# Mutational analysis of a nanobody against a Fournierella RraA family protein

## Target surface and starting design

The nanobody covered a patch of an RraA family protein from Fournierella sp. where a helical face lay beside strands and an adjoining loop. Every structure and binding verdict here came from prediction, not measurement.

Target sequence: MTDISTEELVARYKKLYTGIVSDAMDQLGLRKHLLPAYLRPLTPDMVIAGPAFTGLGEPVTDEACNDNDIRFAMLESIQPCDIPVWQTNMTDTCAHWGGLMTRSTRQAGGCGAIIDGGVRDVNDILQQGFPVFARFYSCGSSLGRWRICSFQQPIQIGEITIHPGDFMMADIDGVLAVPREHILEVLERAEDMAAREDSMGKDMEAGLGIRAAYDKYGTI

Starting nanobody (VHH) sequence: QVQLVESGGGSVQAGGSLRLSCAASGSLSNIRAMGWFRQAPGKEREGVAALDRSNGSTYYANSVKGRFTVSLDNAKNTVYLQMNSLKPEDTALYYCAAGKVFVPLEFLAKFMDYWGQGTQVTVSA

Folding the sequences together gives this model.
Amino acid sequence: MTDISTEELVARYKKLYTGIVSDAMDQLGLRKHLLPAYLRPLTPDMVIAGPAFTGLGEPVTDEACNDNDIRFAMLESIQPCDIPVWQTNMTDTCAHWGGLMTRSTRQAGGCGAIIDGGVRDVNDILQQGFPVFARFYSCGSSLGRWRICSFQQPIQIGEITIHPGDFMMADIDGVLAVPREHILEVLERAEDMAAREDSMGKDMEAGLGIRAAYDKYGTI
Amino acid sequence: QVQLVESGGGSVQAGGSLRLSCAASGSLSNIRAMGWFRQAPGKEREGVAALDRSNGSTYYANSVKGRFTVSLDNAKNTVYLQMNSLKPEDTALYYCAAGKVFVPLEFLAKFMDYWGQGTQVTVSA
């Protein structure tokens, strides 16, 4: 039994970058892992690593929705390092994430958010130091427009199905998901690849040409 | 506007099996969650098994995994709970419920919009 804590997994993944994790996943035959390119960080330096806490919402058609009770239950269920990942049914009429959700998620120990939808209160979020990736910005409230209707169920973003606990990783180059049963395997492969890349880079800074580097390391 | 009618409860000896049925009628277009809950004397109502109608996924309380199976017959709008290897601690009043939202089983009861009247299951040692 592997007793690696979630905190350790997050720390180790954060020493990597999405490109090398994606390459490791390709080598392991896990080629379907990329979320849509339109998901962008609020600032270029934002990095996300952590287990998915999935959420799904839908447009409201003037129906009573127990959305506050669902939000409270959701926050009670969040574990340290969790990354809320919202499927919004591609709605574009409002923000689906803002400053209060950021503050509440931080209090529960969450470490970022990936919103296939809109975000508002960006200045407040930046001052909280909380990484957010989103599809667009919108100042409009979700009240009367959109509601959360499930959490910790499988969701679909682009062509990727994301299950609760899948490991999310995101940086300026993009967003990917590692199936929860492969988190350690992918991490170890990516760490090995990163060590070889670092050694190759030092040799090239010392004067080794690209052809010679390929001959020595077997990759470029 | 949704009515739920349970059947199939009864008495059985430990190790036996029962199959509960829940016939749903009315407008089900907004119903996402259907499932089974139980309440033993002196205890809180707890989730037993639930099914997400949007994708067919099923979820179970740890105490019943491997022994109970929830299923849905869409043509009849009927939810079943097959209960195998029954134990005395499974003795309870079993309720069928349906709701518009789906959340993890331990929270699901408070989000169910419609409830059946319950059917008693008694498992003797």

Residues were numbered sequentially along each chain, not by an antibody scheme. On the target, the site comprised helical residues D69, I70, A73, E76 and S77, strand residues L56, E58, R147, C149, S150 and F151, and loop residues Q152, Q153 and P154.

The starting binder engaged mainly through CDR3, its third complementarity-determining region. Binder residues V101, F102, V103 and P104 ran along the target from C149 to Q153, while binder F107 and F111 lay against the helical face. R32 in CDR1 formed a hydrogen bond with target S150, and Y59 in CDR2 formed one with target Q153. Each variant was made from, and compared with, the incumbent, meaning the best design up to that point.

## F102M

With F102M in place, predicted binding was stronger than for the starting design. In CDR3, F102 had rested against target Q153 and shared a backbone hydrogen bond with target C149. Methionine kept the Q153 contact, although the hydrogen bond was not seen. A flexible side chain may have fitted more easily than a rigid ring, but the contacts alone did not explain the gain. F102M was carried forward.

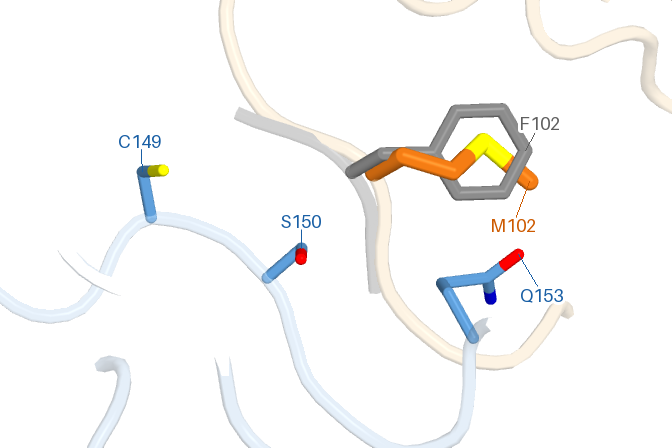
F102M, with the old side chain in gray, the new one in orange, and target residues C149, S150 and Q153 in blue. Here and below, any dashes link polar atoms that lie close in one sampled model; the discussion ignores those that don't recur across predictions.

## R32H

R32H was predicted to render the binder less potent at binding than the incumbent. In the incumbent, this CDR1 arginine only grazed target L56, C149 and S150, so its contacts offered little explanation, and the histidine variant could not be placed reliably. Histidine is shorter and mostly uncharged, so reach or positive charge may have mattered. R32 was retained.

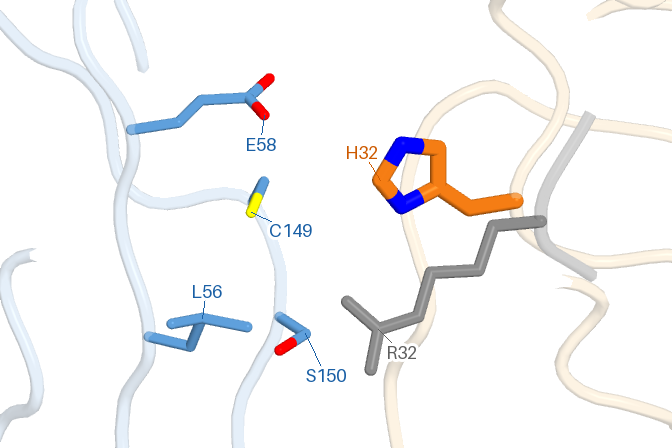
R32H with target residues L56, E58, C149 and S150.

## M102Y

Following M102Y, the modelled complex was far less stable than that of the incumbent. Binder M102 had packed against target Q153, whereas the tyrosine variant had no dependable binding geometry. Both aromatic residues tried here thus fared worse than methionine, consistent with a preference for a slimmer chain. The tyrosine hydroxyl may have added crowding or lacked a partner. Methionine stayed.

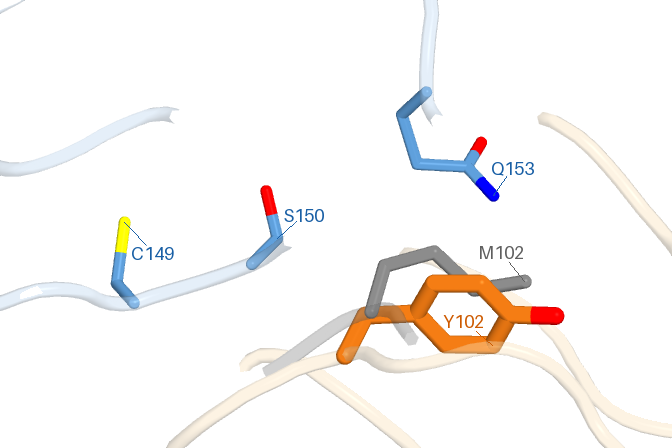
M102Y with target residues C149, S150 and Q153.

## R32V+M102S+P104Y

Between the incumbent and the R32V+M102S+P104Y variant, the better predicted binder was by far the incumbent. The mutations shortened binder R32, cut back the methionine that met target Q153, and put a large ring where binder P104 had fitted against target F151 and Q152. No trustworthy complex emerged. Lost packing and added bulk were both plausible causes, but neither could be singled out, and the set was dropped.

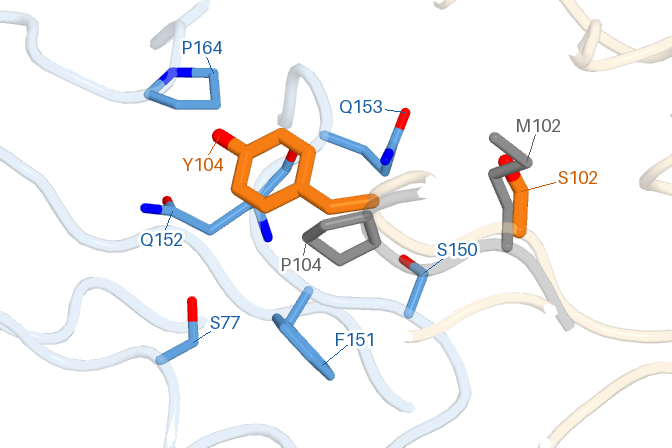
P104Y and M102S, overlaid on the incumbent's pose, with target residues including S150, F151, Q152 and Q153.

## F111Y

F111Y was computed to be far worse than the incumbent and was discarded. F111 in CDR3 had lain against target D69, I70 and A73 on the helical face, while the variant's placement was uncertain. Tyrosine differs only by a hydroxyl, which suggested that this contact had little room for an extra polar group, particularly beside the nonpolar I70 and A73.

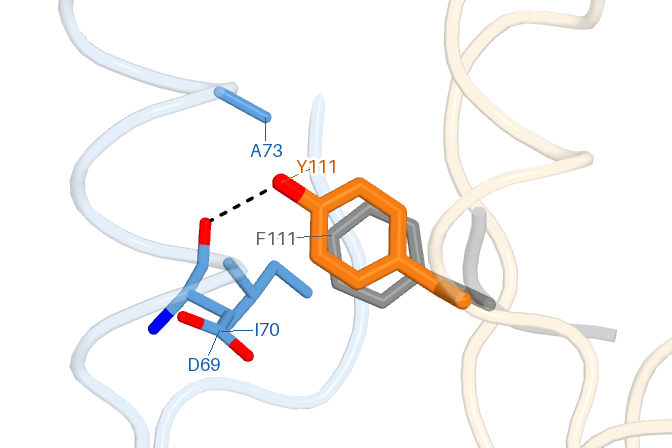
F111Y with target residues D69, I70 and A73.

## F111P

The F111P mutation greatly reduced predicted affinity relative to the incumbent. The model gave no credible arrangement to replace the ring's packing on target D69, I70 and A73. Proline offers much less surface than phenylalanine and restricts the backbone, so it may have both uncovered the helical face and distorted CDR3. F111 was kept.

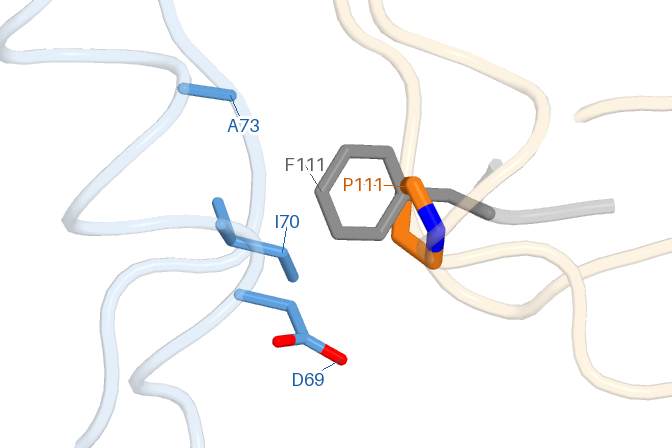
F111P with target residues D69, I70 and A73.

## V101A

With V101A in place, predicted binding was about the same as for the incumbent. V101 in CDR3 had packed against target I70 and C149, whereas the smaller alanine only brushed those residues and S150. Meanwhile, binder R32 gained a hydrogen bond to target S150, which may have offset the lost packing. The mutation brought no clear advantage and was not carried forward.

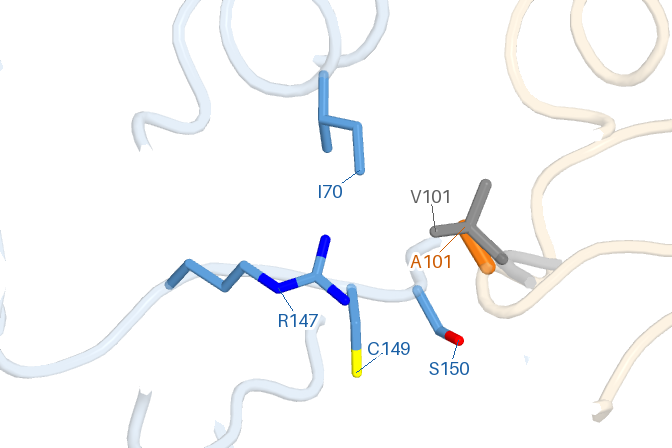
V101A with target residues I70, R147, C149 and S150.

## F107D

F107D was expected to make the nanobody a weaker binder than the incumbent. F107 in CDR3 had bridged helix and strand, contacting target A73, E76, S77 and F151. The variant's contacts could not be established. Aspartate probably gave up much of that packing, and its negative charge may have been repelled by target E76. The incumbent stood.

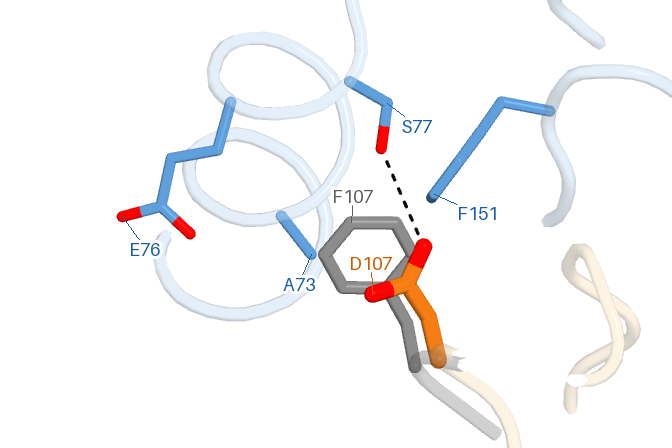
F107D with target residues A73, E76, S77 and F151.

## P104E

Following P104E, the complex was predicted to be much less stable than the incumbent's. P104 in CDR3 had sat against target F151 and Q152, and the glutamate variant found no well-defined position. Proline presents a compact nonpolar ring and stiffens a loop, and a flexible, charged side chain plausibly did neither job. Proline was retained.

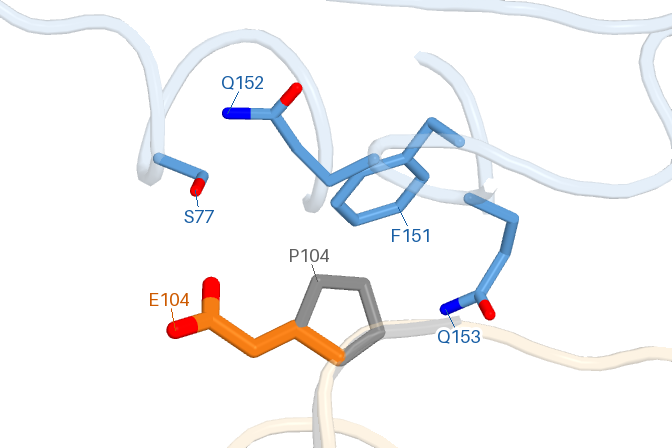
P104E, overlaid on the incumbent's pose, with target residues S77, F151, Q152 and Q153.

## P104W+F107H+F111I

Of the incumbent and the P104W+F107H+F111I variant, the predictions strongly favored the incumbent, which remained in place. These CDR3 mutations enlarged the residue facing target F151 and Q152, made the ring near target E76 smaller and more polar, and removed the ring over target I70. The resulting interface was too uncertain to read. A broad loss of shape complementarity seemed likely, although the individual effects were not separable.

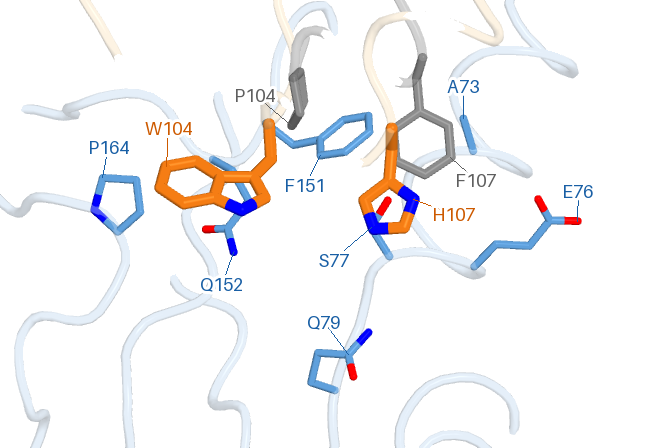
P104W and F107H with target residues including A73, E76, S77, F151 and Q152.

## Y59W+P104R+F111I

Y59W+P104R+F111I came out far worse than the incumbent in the predictions and was rejected. Y59 in CDR2 had both packed against and hydrogen-bonded to target Q153, and tryptophan lacks its hydroxyl. In CDR3, a long cation replaced the proline at target F151, and a branched chain replaced the ring on the helical face. Any of these could have contributed, and no reliable structure was available to distinguish them.

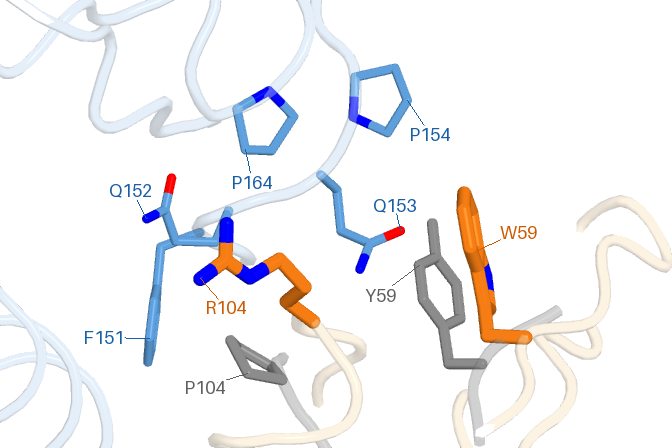
P104R and Y59W with target residues including F151, Q152, Q153 and P154.

## R32H+Y59F+F111I

The R32H+Y59F+F111I combination sharply lowered computed affinity relative to the incumbent and left the binding mode unresolved. Y59F removed the hydroxyl available for bonding to target Q153, and F111I reshaped the side chain that had covered target D69, I70 and A73. R32H alone had caused a smaller setback, suggesting that at least one of the other mutations added to the loss. None was kept.

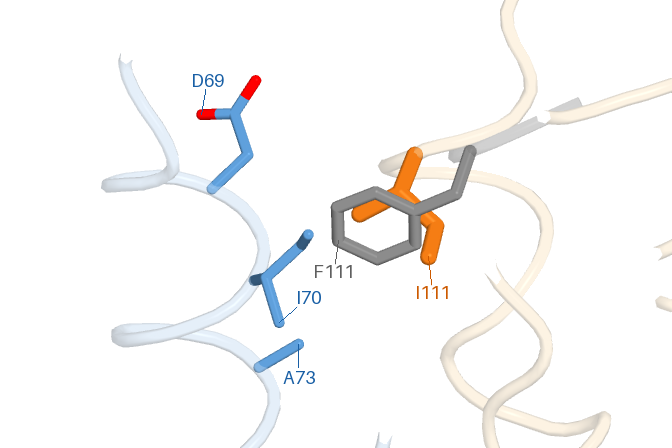
F111I with target residues D69, I70 and A73.

## R32H+P104L+F107L

With R32H+P104L+F107L in place, modelled binding was far weaker than for the incumbent. Binder P104 and F107 had both contacted target F151, but the variant could not be positioned with confidence. Leucine kept both positions nonpolar, which hinted that shape mattered as well as hydrophobicity. The presence of the unfavorable R32H limited that inference. The variant was set aside.

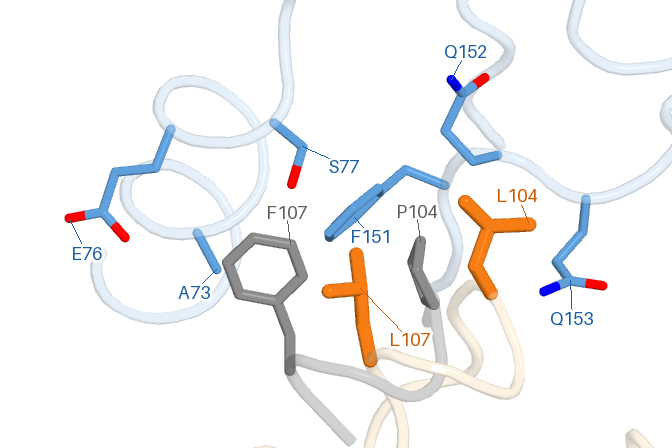
P104L and F107L with target residues including A73, E76, S77, F151 and Q152.

## Y59D+P104T+F111Y

Y59D+P104T+F111Y was predicted to leave the binder far less able to bind than the incumbent. A short acid replaced the tyrosine at target Q153, and a polar threonine replaced the proline at target F151 and Q152. No new contacts could be assigned. Because F111Y alone had produced a large loss, the result said little about the other two mutations. The incumbent was unchanged.

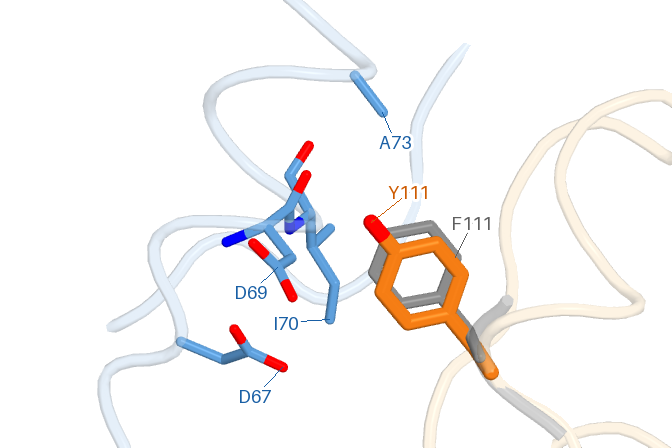
F111Y with target residues D67, D69, I70 and A73.

## V103W

Following V103W, the computed stability of the complex fell far below the incumbent's. V103 in CDR3 had packed against target F151, while the tryptophan variant yielded no convincing fit. The much larger indole may have been too bulky to let CDR3 lie close along the target strand. Valine was retained.

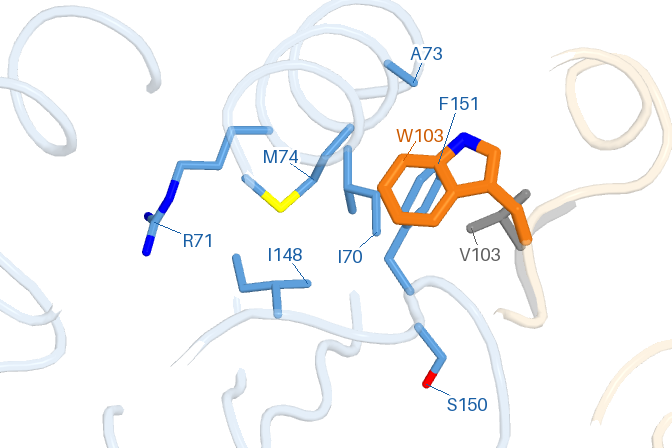
V103W, overlaid on the incumbent's pose, with target residues including I70, A73, M74, I148 and F151.

## D52N+K100R+K110R

Between the incumbent and the D52N+K100R+K110R variant, the better predicted binder was by far the variant. In CDR2, D52 had made only marginal contact with target Q153, whereas N52, whose neutral amide can both donate and accept, formed a hydrogen bond with it. In CDR3, K110 had packed against target D69, while R110 formed a salt bridge with target E76, a pairing well suited to arginine's broad guanidinium group. The unchanged binder R32 also gained a salt bridge with target E58 and packing against target C149.

K100, also in CDR3, had made no consistent target contact, and R100 lay near target R147, a potentially repulsive pairing. The new polar contacts plausibly outweighed this, but no mutation was tested alone, so the gain belonged to the set. All three were carried forward.

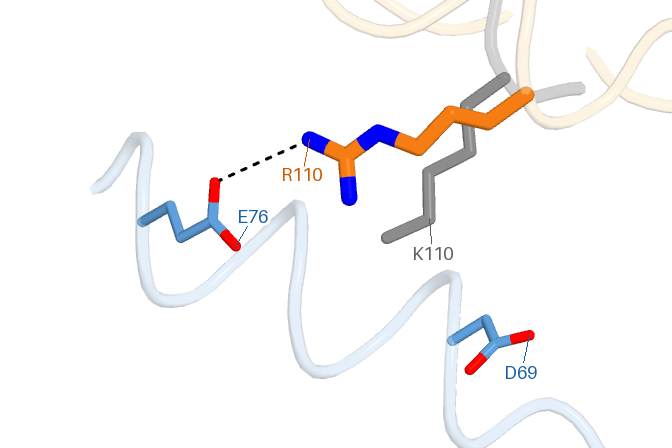
K110R with target residues D69 and E76.

## Final design

The best design overall was F102M+D52N+K100R+K110R. It was predicted to bind far better than the starting design, and its interface was modelled with moderate confidence.

Final sequence: QVQLVESGGGSVQAGGSLRLSCAASGSLSNIRAMGWFRQAPGKEREGVAALNRSNGSTYYANSVKGRFTVSLDNAKNTVYLQMNSLKPEDTALYYCAAGRVMVPLEFLARFMDYWGQGTQVTVSA

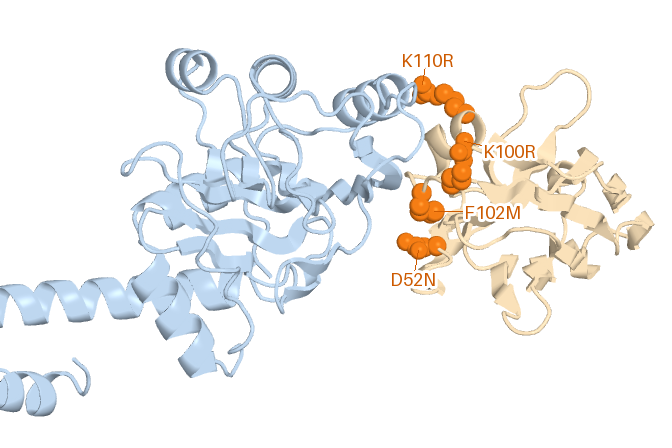
The whole final complex, with the target in pale blue, the binder in pale orange, and the side chains changed by F102M+D52N+K100R+K110R as orange spheres.

## What the predictions favored against this target

The predictions favored a closely fitted, largely nonpolar CDR3 core. Along the target strand, binder position 102 did best with methionine, which in the final design packed against target Q153 while its backbone hydrogen-bonded to target C149, S150 and F151. Compact binder residues V103 and P104 met target F151, and phenylalanines at binder positions 107 and 111 covered the helical face. Binder position 101 was more forgiving, accepting alanine about as well as valine.

Around that core, the favored design matched polar partners: binder N52 and Y59 with target Q153, binder R32 with target E58, and binder R110 with target E76. The support for N52, Y59 and R110 came only from modelled contacts and combined mutations, and the value of binder R100 beside target R147 remained unknown.

The binder changes to avoid, as shown by single mutations, were histidine at 32, tyrosine at 102, tryptophan at 103, an acidic side chain at 104 or 107, and tyrosine or proline at 111. Overall, the predictions favored preserving the shape and nonpolar character of the core while adding hydrogen bonds and complementary charges at its rim.